The target is an Hpt domain-containing protein from Flavobacteriaceae, possibly one domain of a longer chain. Hpt domains are small helical modules that pass phosphoryl groups along bacterial signalling pathways. Everything below, structures and outcomes alike, is computed; no binding has been measured in an assay.

Target sequence: MSYNLDKLNELSGGDKDFNVSIIEVFLAETPADMDQLEEAVEAKDYEKIYQHAHKIKPNADLLGMNEALEAVLTIEGHARGDQDIASIVSLTSKVREELDKAYPYFRDYIQ

The binder is a 93-residue minibinder, and its starting sequence is the first working design.

Starting binder: DDRRKARKKRIHRIGLRMIYFLLKADIKNGKDKKDNKGNEELLEIIAKYRKKHGGDMSEDEIKDLKKRVKKAGLDDDVKDLLLLILRVALKME

Structure prediction before any mutation:
Amino acid sequence: MSYNLDKLNELSGGDKDFNVSIIEVFLAETPADMDQLEEAVEAKDYEKIYQHAHKIKPNADLLGMNEALEAVLTIEGHARGDQDIASIVSLTSKVREELDKAYPYFRDYIQ
Amino acid sequence: DDRRKARKKRIHRIGLRMIYFLLKADIKNGKDKKDNKGNEELLEIIAKYRKKHGGDMSEDEIKDLKKRVKKAGLDDDVKDLLLLILRVALKME
């Protein structure tokens, strides 16, 4: 499962309005952050790769998207470490895949 | 209008509670020696806000807390979570 709300519910006490507010920020901002990450990867702009992966991280964490979270953490490490672009490209595709799977679920949640 | 105010107040209270317990857990588990005094002072400020009007915060208070979180010697992942929660509190309708 690419996501779960256990962490968010534990922290929010299961409050639906609060959970919706968090999810709305995710849905409003993350698609642009993902596009910017992909653009930075194509340009091999490692500092921008780090910054855009970093922006995705708290939403992935709070919304229980553990595979996306692990991927962005690893991208950050490569971007400011060995700059292994092949790994970064592969991990970026993984982040896109995980986010695309999550969007319909979270859109349904806020209905 | 009263329903909107009640929802905003509830969101602020919940967000402030989350920030409090995330910070408290980070202080306890981190045991780092950097400057726990500064982080404990931040926790006390948050506790004061939680008591004030049931945790209902003004925009100025949310902005002040955001500045304090940005400057805190916190783990980057914890800081990012706190800032996300504060951004949600500031954008409530």

The site on the target is mostly helical and has three characters. An acidic stretch holds D15, D17, E24 and E29. A nonpolar surface runs through L11, F18, I22 and V25. Near the far edge, H54, K55 and K57 sit beside P58 and N59. The binder covers it with helices 1 and 4. In the starting model, helix 1 sets R7 and R10 against the target's acids and I11, I14, M18 and L22 against its nonpolar surface. Helix 4 brings D80, L81 and L84 to the H54–N59 region, and R87 and V88 to E29 and V25.

## Candidate 1: I11V/K70E

One mutation trims a helix 1 side chain; the other reverses a charge on helix 3. The predicted binding outlook is likely positive, a plain gain, and both mutations enter the working design. I11 packs against the target's F18, and V11 keeps that contact while adding S21. Position 70 has no steady target contact before or after. The smaller valine may simply fit better here, but the two changes are not separated.

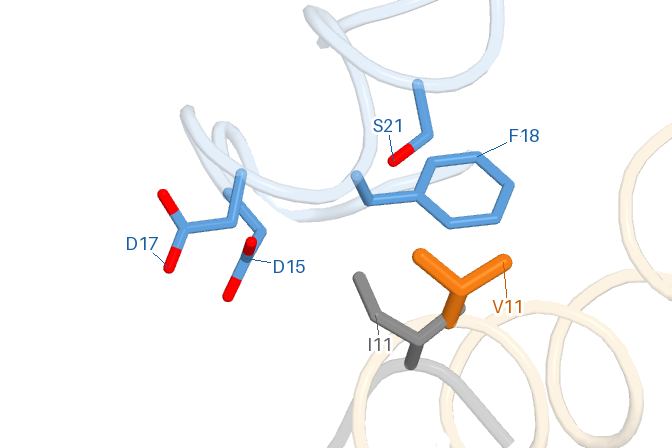
I11V in close-up, with the old side chain gray, the new one orange and target residues D15, D17, F18 and S21 blue. Only one of the repeated predictions is pictured each time, with dashes for its possible hydrogen bonds; the discussion ignores those that don't recur across predictions.

## Candidate 2: I14G/L22Y/K91Y

Two mutations fall on helix 1 and one near the end of helix 4. Owing to I14G/L22Y/K91Y, the complex is predicted to weaken, and the working design stays as it was. I14 packs on the target's S12, D15 and F18; G14 has no side chain and keeps only a hydrogen bond from its own backbone to D15. Y22 still packs on L11. Y91 holds V25 but loses lysine's salt bridge to E29, and the unchanged R10 loses its salt bridge to D15. Lost nonpolar surface and lost charge pairing probably both contribute, in shares this trial cannot settle.

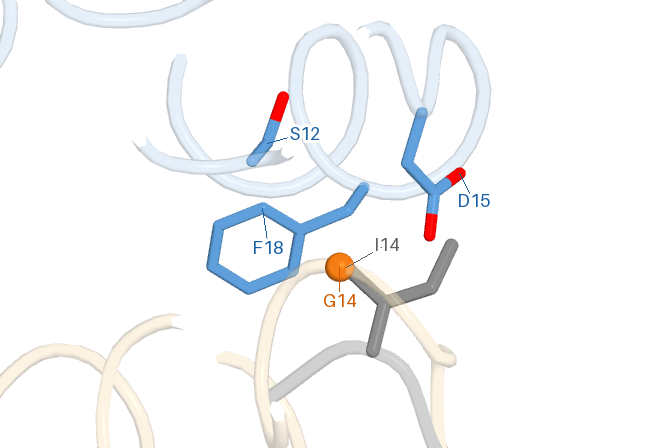
I14G in close-up, with target residues S12, D15 and F18.

## Candidate 3: R17Y/L84K/R87Y

Here an arginine on helix 1 and a leucine and an arginine on helix 4 all change. The R17Y/L84K/R87Y variant shows reduced predicted binding, so none of it is kept. R17 makes a side-chain hydrogen bond to the backbone of the target's S12, while Y17 hardly reaches L11. K84 still packs on P58 and bonds to N59, but no longer packs on N59. Y87 replaces a salt bridge to E29 with a hydrogen bond and adds packing on V25 and E29. A likely reason is that these new contacts do not repay the lost charge pair and leucine packing, though the three effects are mixed together.

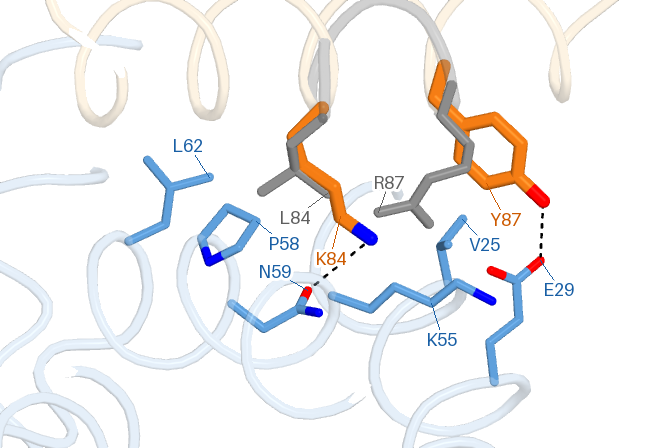
L84K and R87Y in close-up, with target residues V25, E29, K55, P58, N59 and L62.

## Candidate 4: R17F/R87H

The same two arginines change again, this time to phenylalanine and histidine, with L84 left alone. The predicted binding outlook is likely neutral, and the working design is unchanged. F17 has no steady target contact, so the bond to the backbone of S12 goes. H87 gives up the salt bridge to E29 but still packs on it and hydrogen-bonds to it. R87 also sits near the target's K55, a like charge, so losing its full charge may cost little overall.

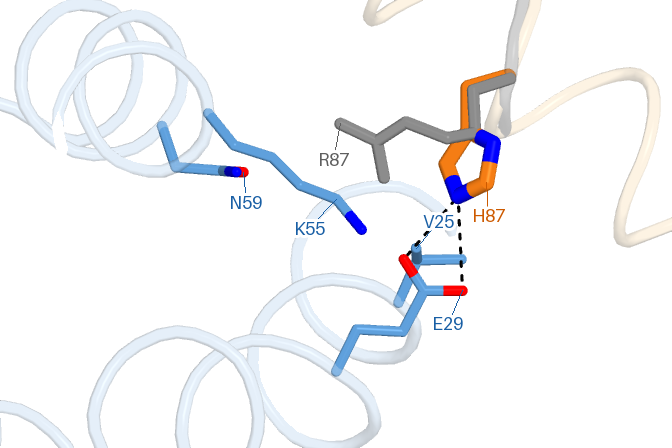
R87H in close-up, with target residues V25, E29, K55 and N59.

## Candidate 5: M18V

This is a single mutation in the middle of helix 1, from a long flexible side chain to a short branched one. Owing to M18V, the complex is predicted to strengthen, a plain gain, and V18 joins the working design. M18 packs on the target's L11, S12 and F18; V18 keeps the two nonpolar partners and drops S12. On helix 4, the unchanged I85 now packs on the target's F18 as well. Valine's smaller bulk may let the helices settle more closely around that phenylalanine.

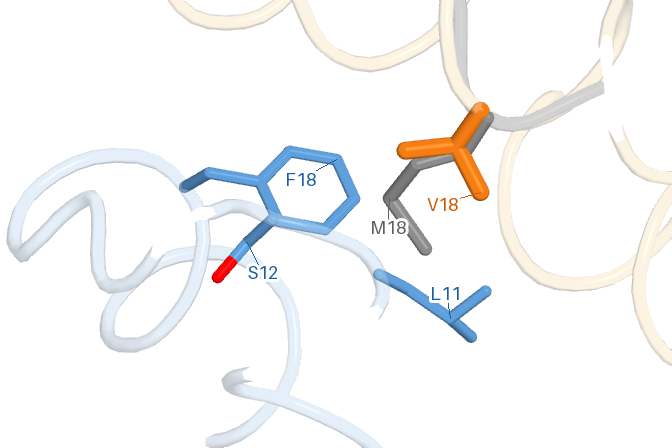
M18V in close-up, with target residues L11, S12 and F18.

## Candidate 6: I14N/L81P

One mutation puts a polar side chain on helix 1, and the other a proline within helix 4. The I14N/L81P variant shows much reduced predicted binding, and the working design stands. N14 hydrogen-bonds to the target's D15 and still packs on D15 and F18, but leaves S12. P81 keeps L62 and loses P58. New contacts appear from R10, R17 and D76, yet they do not rescue the prediction. Proline commonly disrupts helices, which may account for part of the large loss; the share due to N14 is unknown.

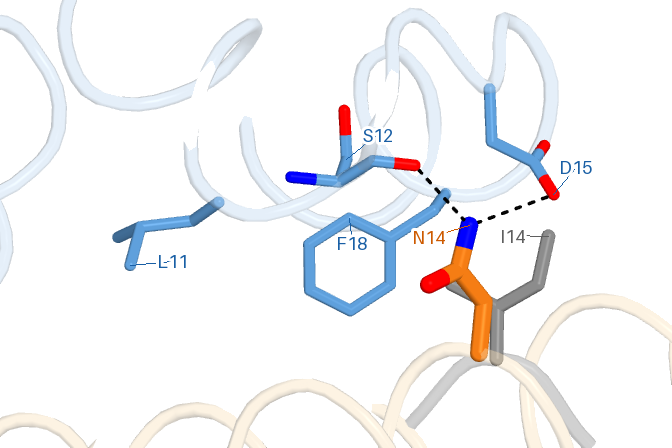
I14N in close-up, with target residues L11, S12, D15 and F18.

## Candidate 7: V18F/K91H

The newly placed valine becomes phenylalanine, and the lysine near the end of helix 4 becomes histidine. The predicted binding outlook is likely negative, and strongly so; neither mutation is kept. The binder's F18 packs on the target's L11 and S12 but loses the target's F18. H91 holds V25 and gives up both its packing on E29 and the salt bridge there. R17 and L22 also lose their contacts with S12 and L11. The bulky ring probably crowds a spot that suits valine, although K91H may share the blame.

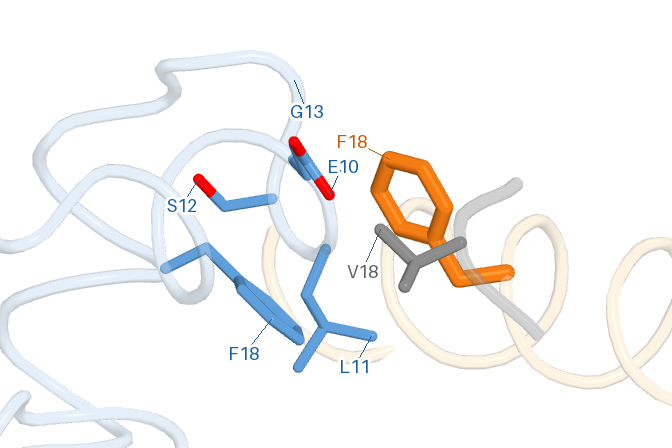
V18F in close-up, with target residues E10, L11, S12, G13 and F18.

## Candidate 8: N39L/L81I/L82I

A polar residue on helix 2 becomes leucine, and two neighbouring leucines on helix 4 become isoleucines. Owing to N39L/L81I/L82I, the complex is predicted to strengthen, a plain gain, and all three mutations are carried forward. The contacts do not explain it. L81 packs on the target's P58 and L62, while I81 only grazes K7, P58, D61 and L62. Positions 39 and 82 have no steady target contact in either model, and D77 now lies near D61, a like charge. The benefit may come from within the binder, but nothing here shows which mutation supplies it.

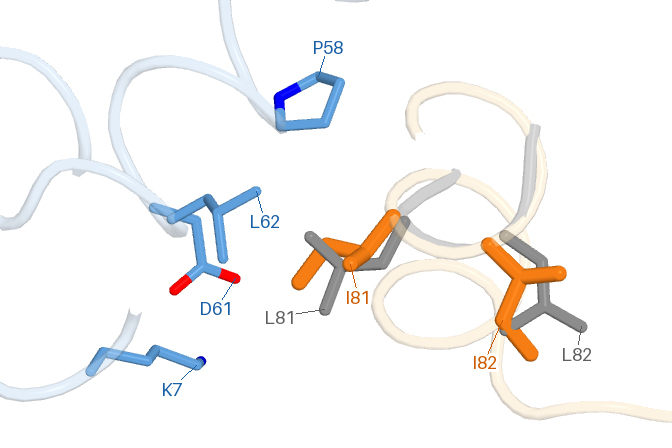
L81I and L82I in close-up, with target residues K7, P58, D61 and L62.

## Candidate 9: I14R/I81E

Two nonpolar positions, one on each contacting helix, take charged side chains. The I14R/I81E variant shows reduced predicted binding, and the working design is retained. R14 looks well connected: it packs on S12, D15 and F18, forms a salt bridge to D15 and hydrogen-bonds to the backbone of S12. But R10 loses its own salt bridge to D15, and R17 its bond to S12. E81 pairs with the target's K7 while sitting near the like-charged D61. The new arginine may largely take over partners that neighbouring arginines already serve.

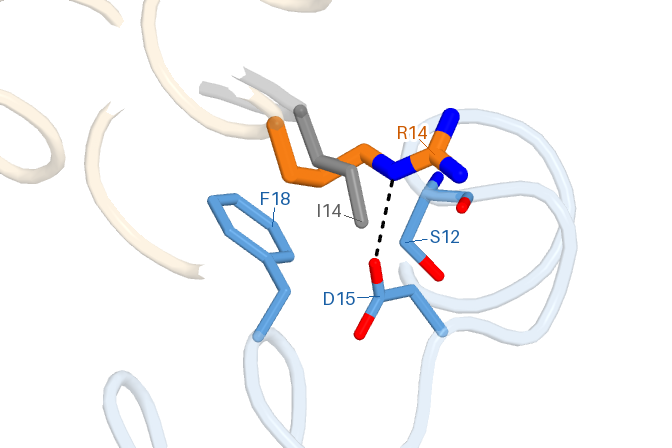
I14R in close-up, with target residues S12, D15 and F18.

## Candidate 10: R7K/V11R/L84N

This set changes an arginine and a valine on helix 1 and a leucine on helix 4. The predicted binding outlook is likely negative, by a large margin, and nothing is kept. R7 packs on D17, hydrogen-bonds to S21 and forms a salt bridge with E24; K7 of the binder keeps only the D17 packing. V11 packs on D17, F18 and S21, whereas R11 just brushes F18 and S21. N84 bonds to N59 but loses its packing on P58 and N59. Placing charge or polarity where nonpolar side chains packed probably hurts, though the three losses cannot be ranked.

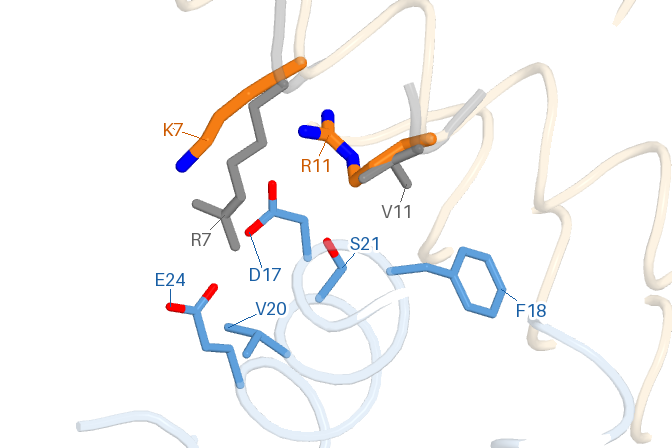
R7K and V11R in close-up, with target residues D17, F18, V20, S21 and E24.

## Candidate 11: I19L/D26V/G73K

Two mutations lie on helix 1 and one in a loop. Owing to I19L/D26V/G73K, the complex is predicted to weaken greatly, and the working design does not move. None of the three positions has a steady target contact before or after. The losses come secondhand: V11 drops D17 and S21, and V18 drops the target's F18. Some disturbance within the binder is possible, but the contacts do not say which mutation causes it.

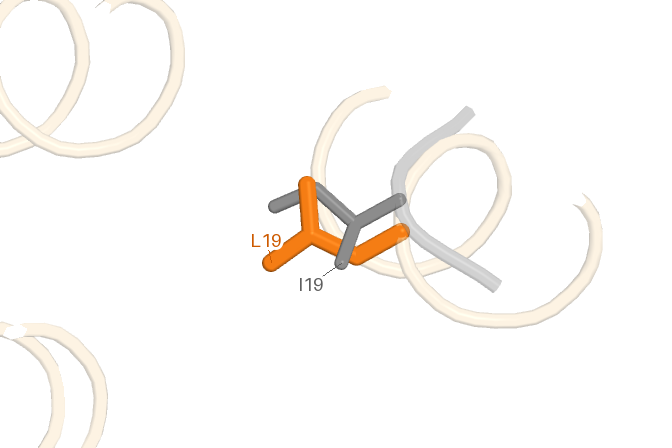
I19L in close-up, with no target residue close enough to be drawn.

## Candidate 12: L22H

A single mutation on helix 1 swaps leucine for histidine. The L22H variant shows much reduced predicted binding, and L22 stays. H22 still packs on the target's L11, as leucine does, but V11 loses D17 and S21, and V18 loses F18. With only one change, the penalty belongs to this position: a polar ring is probably a poor stand-in for leucine beside a nonpolar partner.

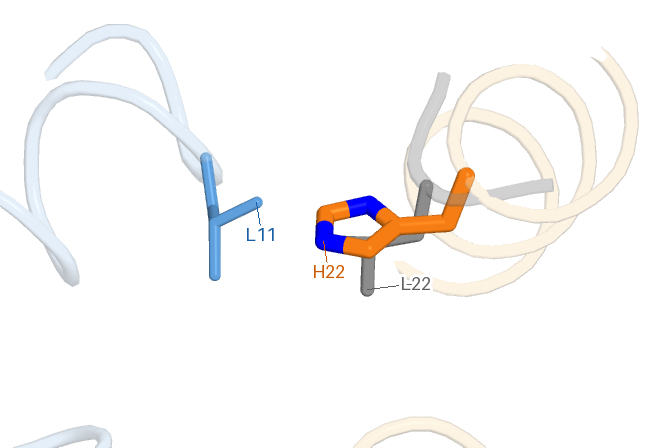
L22H in close-up, with target residue L11.

## Candidate 13: I19L/L22H

The same histidine returns, now paired with the leucine at position 19. The predicted binding outlook is likely negative, though less severely than for L22H alone, and neither mutation is adopted. H22 now has no steady contact with L11, and L19 has none with anything on the target. V11 again loses D17 and S21, while M92 gains packing on S21. The loss of nonpolar contact at L11 fits the result, but the contacts do not explain why the drop is smaller.

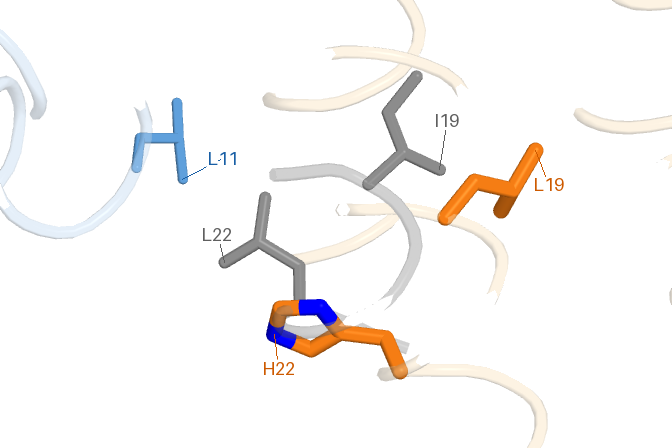
I19L and L22H in close-up, with target residue L11.

## Candidate 14: R3K

One basic residue replaces another near the start of helix 1. Owing to R3K, the complex is predicted to stay intact as before, and the working design keeps R3. Neither side chain has a steady target contact, and the positive charge is preserved, so little change is unsurprising.

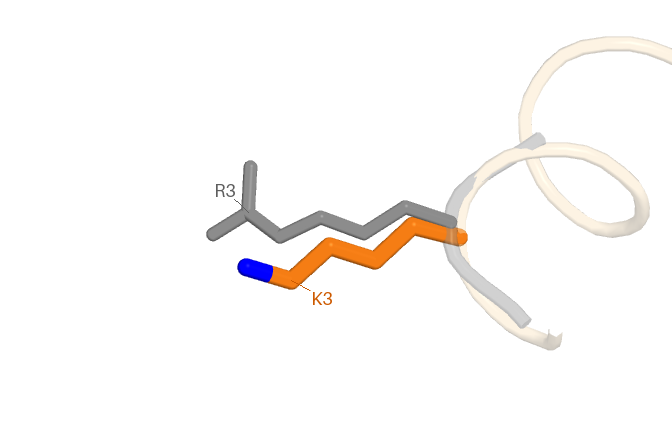
R3K in close-up, with no target residue close enough to be drawn.

## Candidate 15: A6K/M92L

These mutations sit near the two ends of the binder, on helices 1 and 4. The A6K/M92L variant shows essentially unchanged predicted binding, and neither is carried forward. Position 6 has no steady target contact, and both M92 and L92 only skim S21. D77 moves out of the neighbourhood of D61, yet easing that like-charge pair brings no visible gain. Swapping one nonpolar side chain for another at a marginal contact probably matters little.

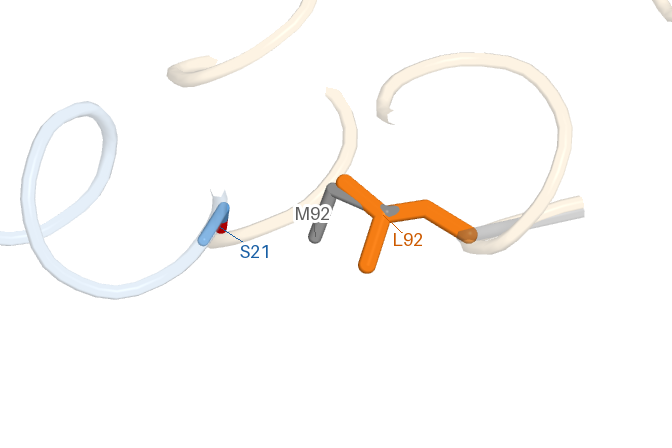
M92L in close-up, with target residue S21.

## Candidate 16: I14H

Position 14 changes alone, from isoleucine to histidine. The predicted binding outlook is likely negative, a plain loss, and I14 is retained. H14 gains a hydrogen bond to D15 and packs on D15 and F18, but it gives up S12. R10 also stops packing on D17, and V11 on F18. The likely lesson is that a polar contact with D15 does not make up for isoleucine's nonpolar surface.

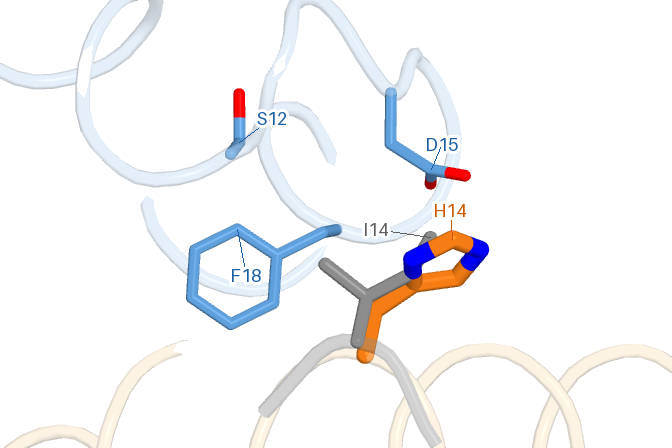
I14H in close-up, with target residues S12, D15 and F18.

## Candidate 17: L23M/N29K

Both mutations are on helix 1, at positions without steady target contacts. Owing to L23M/N29K, the complex is predicted to hold about as before, and the working design is unchanged. V18 loses its packing on the target's F18, but the prediction barely responds. The mutated side chains themselves still make no steady contact, which fits a neutral result.

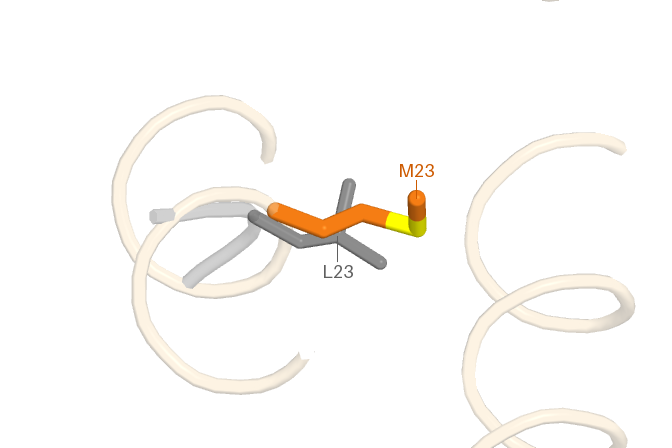
L23M in close-up, with no target residue close enough to be drawn.

## The best design and what the site wants

The overall best is the design set by candidate 8, which carries I11V, M18V, N39L, K70E, L81I and L82I. It is predicted to bind far better than the starting binder, and the model places its interface with confidence.

Final binder: DDRRKARKKRVHRIGLRVIYFLLKADIKNGKDKKDNKGLEELLEIIAKYRKKHGGDMSEDEIKDLKKRVEKAGLDDDVKDIILLILRVALKME

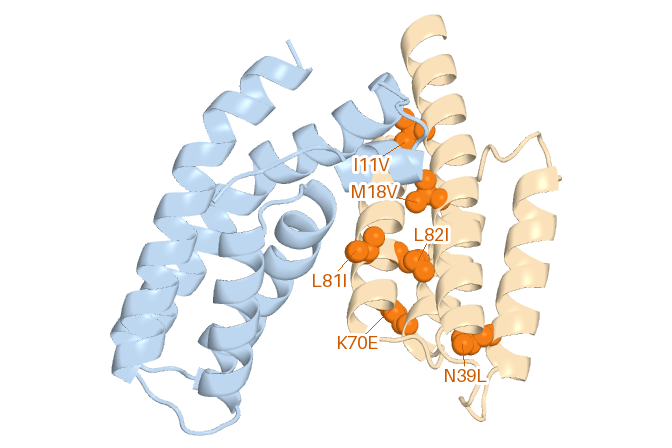
The whole final complex, target pale blue and binder pale orange, with side chains that differ from the start shown as orange spheres.

The predictions favor a nonpolar ridge on helix 1, at positions 11, 14, 18 and 22, set against the target's L11 and F18. Position 14 wants isoleucine: glycine, asparagine, arginine and histidine all appear in weaker candidates, and histidine does so alone. Position 18 favors compact valine over methionine, while phenylalanine came with a large loss alongside K91H. Position 22 wants leucine, since histidine alone is costly. Valine suits position 11, although its gain arrived with K70E.

Around that ridge, basic side chains at 7, 10, 87 and 91 face the target's D15, D17, E24 and E29. Keeping them is sensible, but the evidence is softer: R7 and K91 changed only in company, R10 never changed, and R87H with R17F was neutral. That same neutral pair suggests the R17 bond to S12 can be spared.

On helix 4, D80 reaches H54 and was never varied. Leucine at 84 packs on P58 and N59, and both polar replacements came in weaker sets. Isoleucine at 81 is acceptable, while proline and glutamate appeared only in losing combinations.

What to avoid, then, is polarity or charge in the nonpolar ridge, even when it earns a new bond to D15, and bulk at position 18. Positions without target contacts also deserve care, because I19L/D26V/G73K was predicted to be costly without touching the target at all.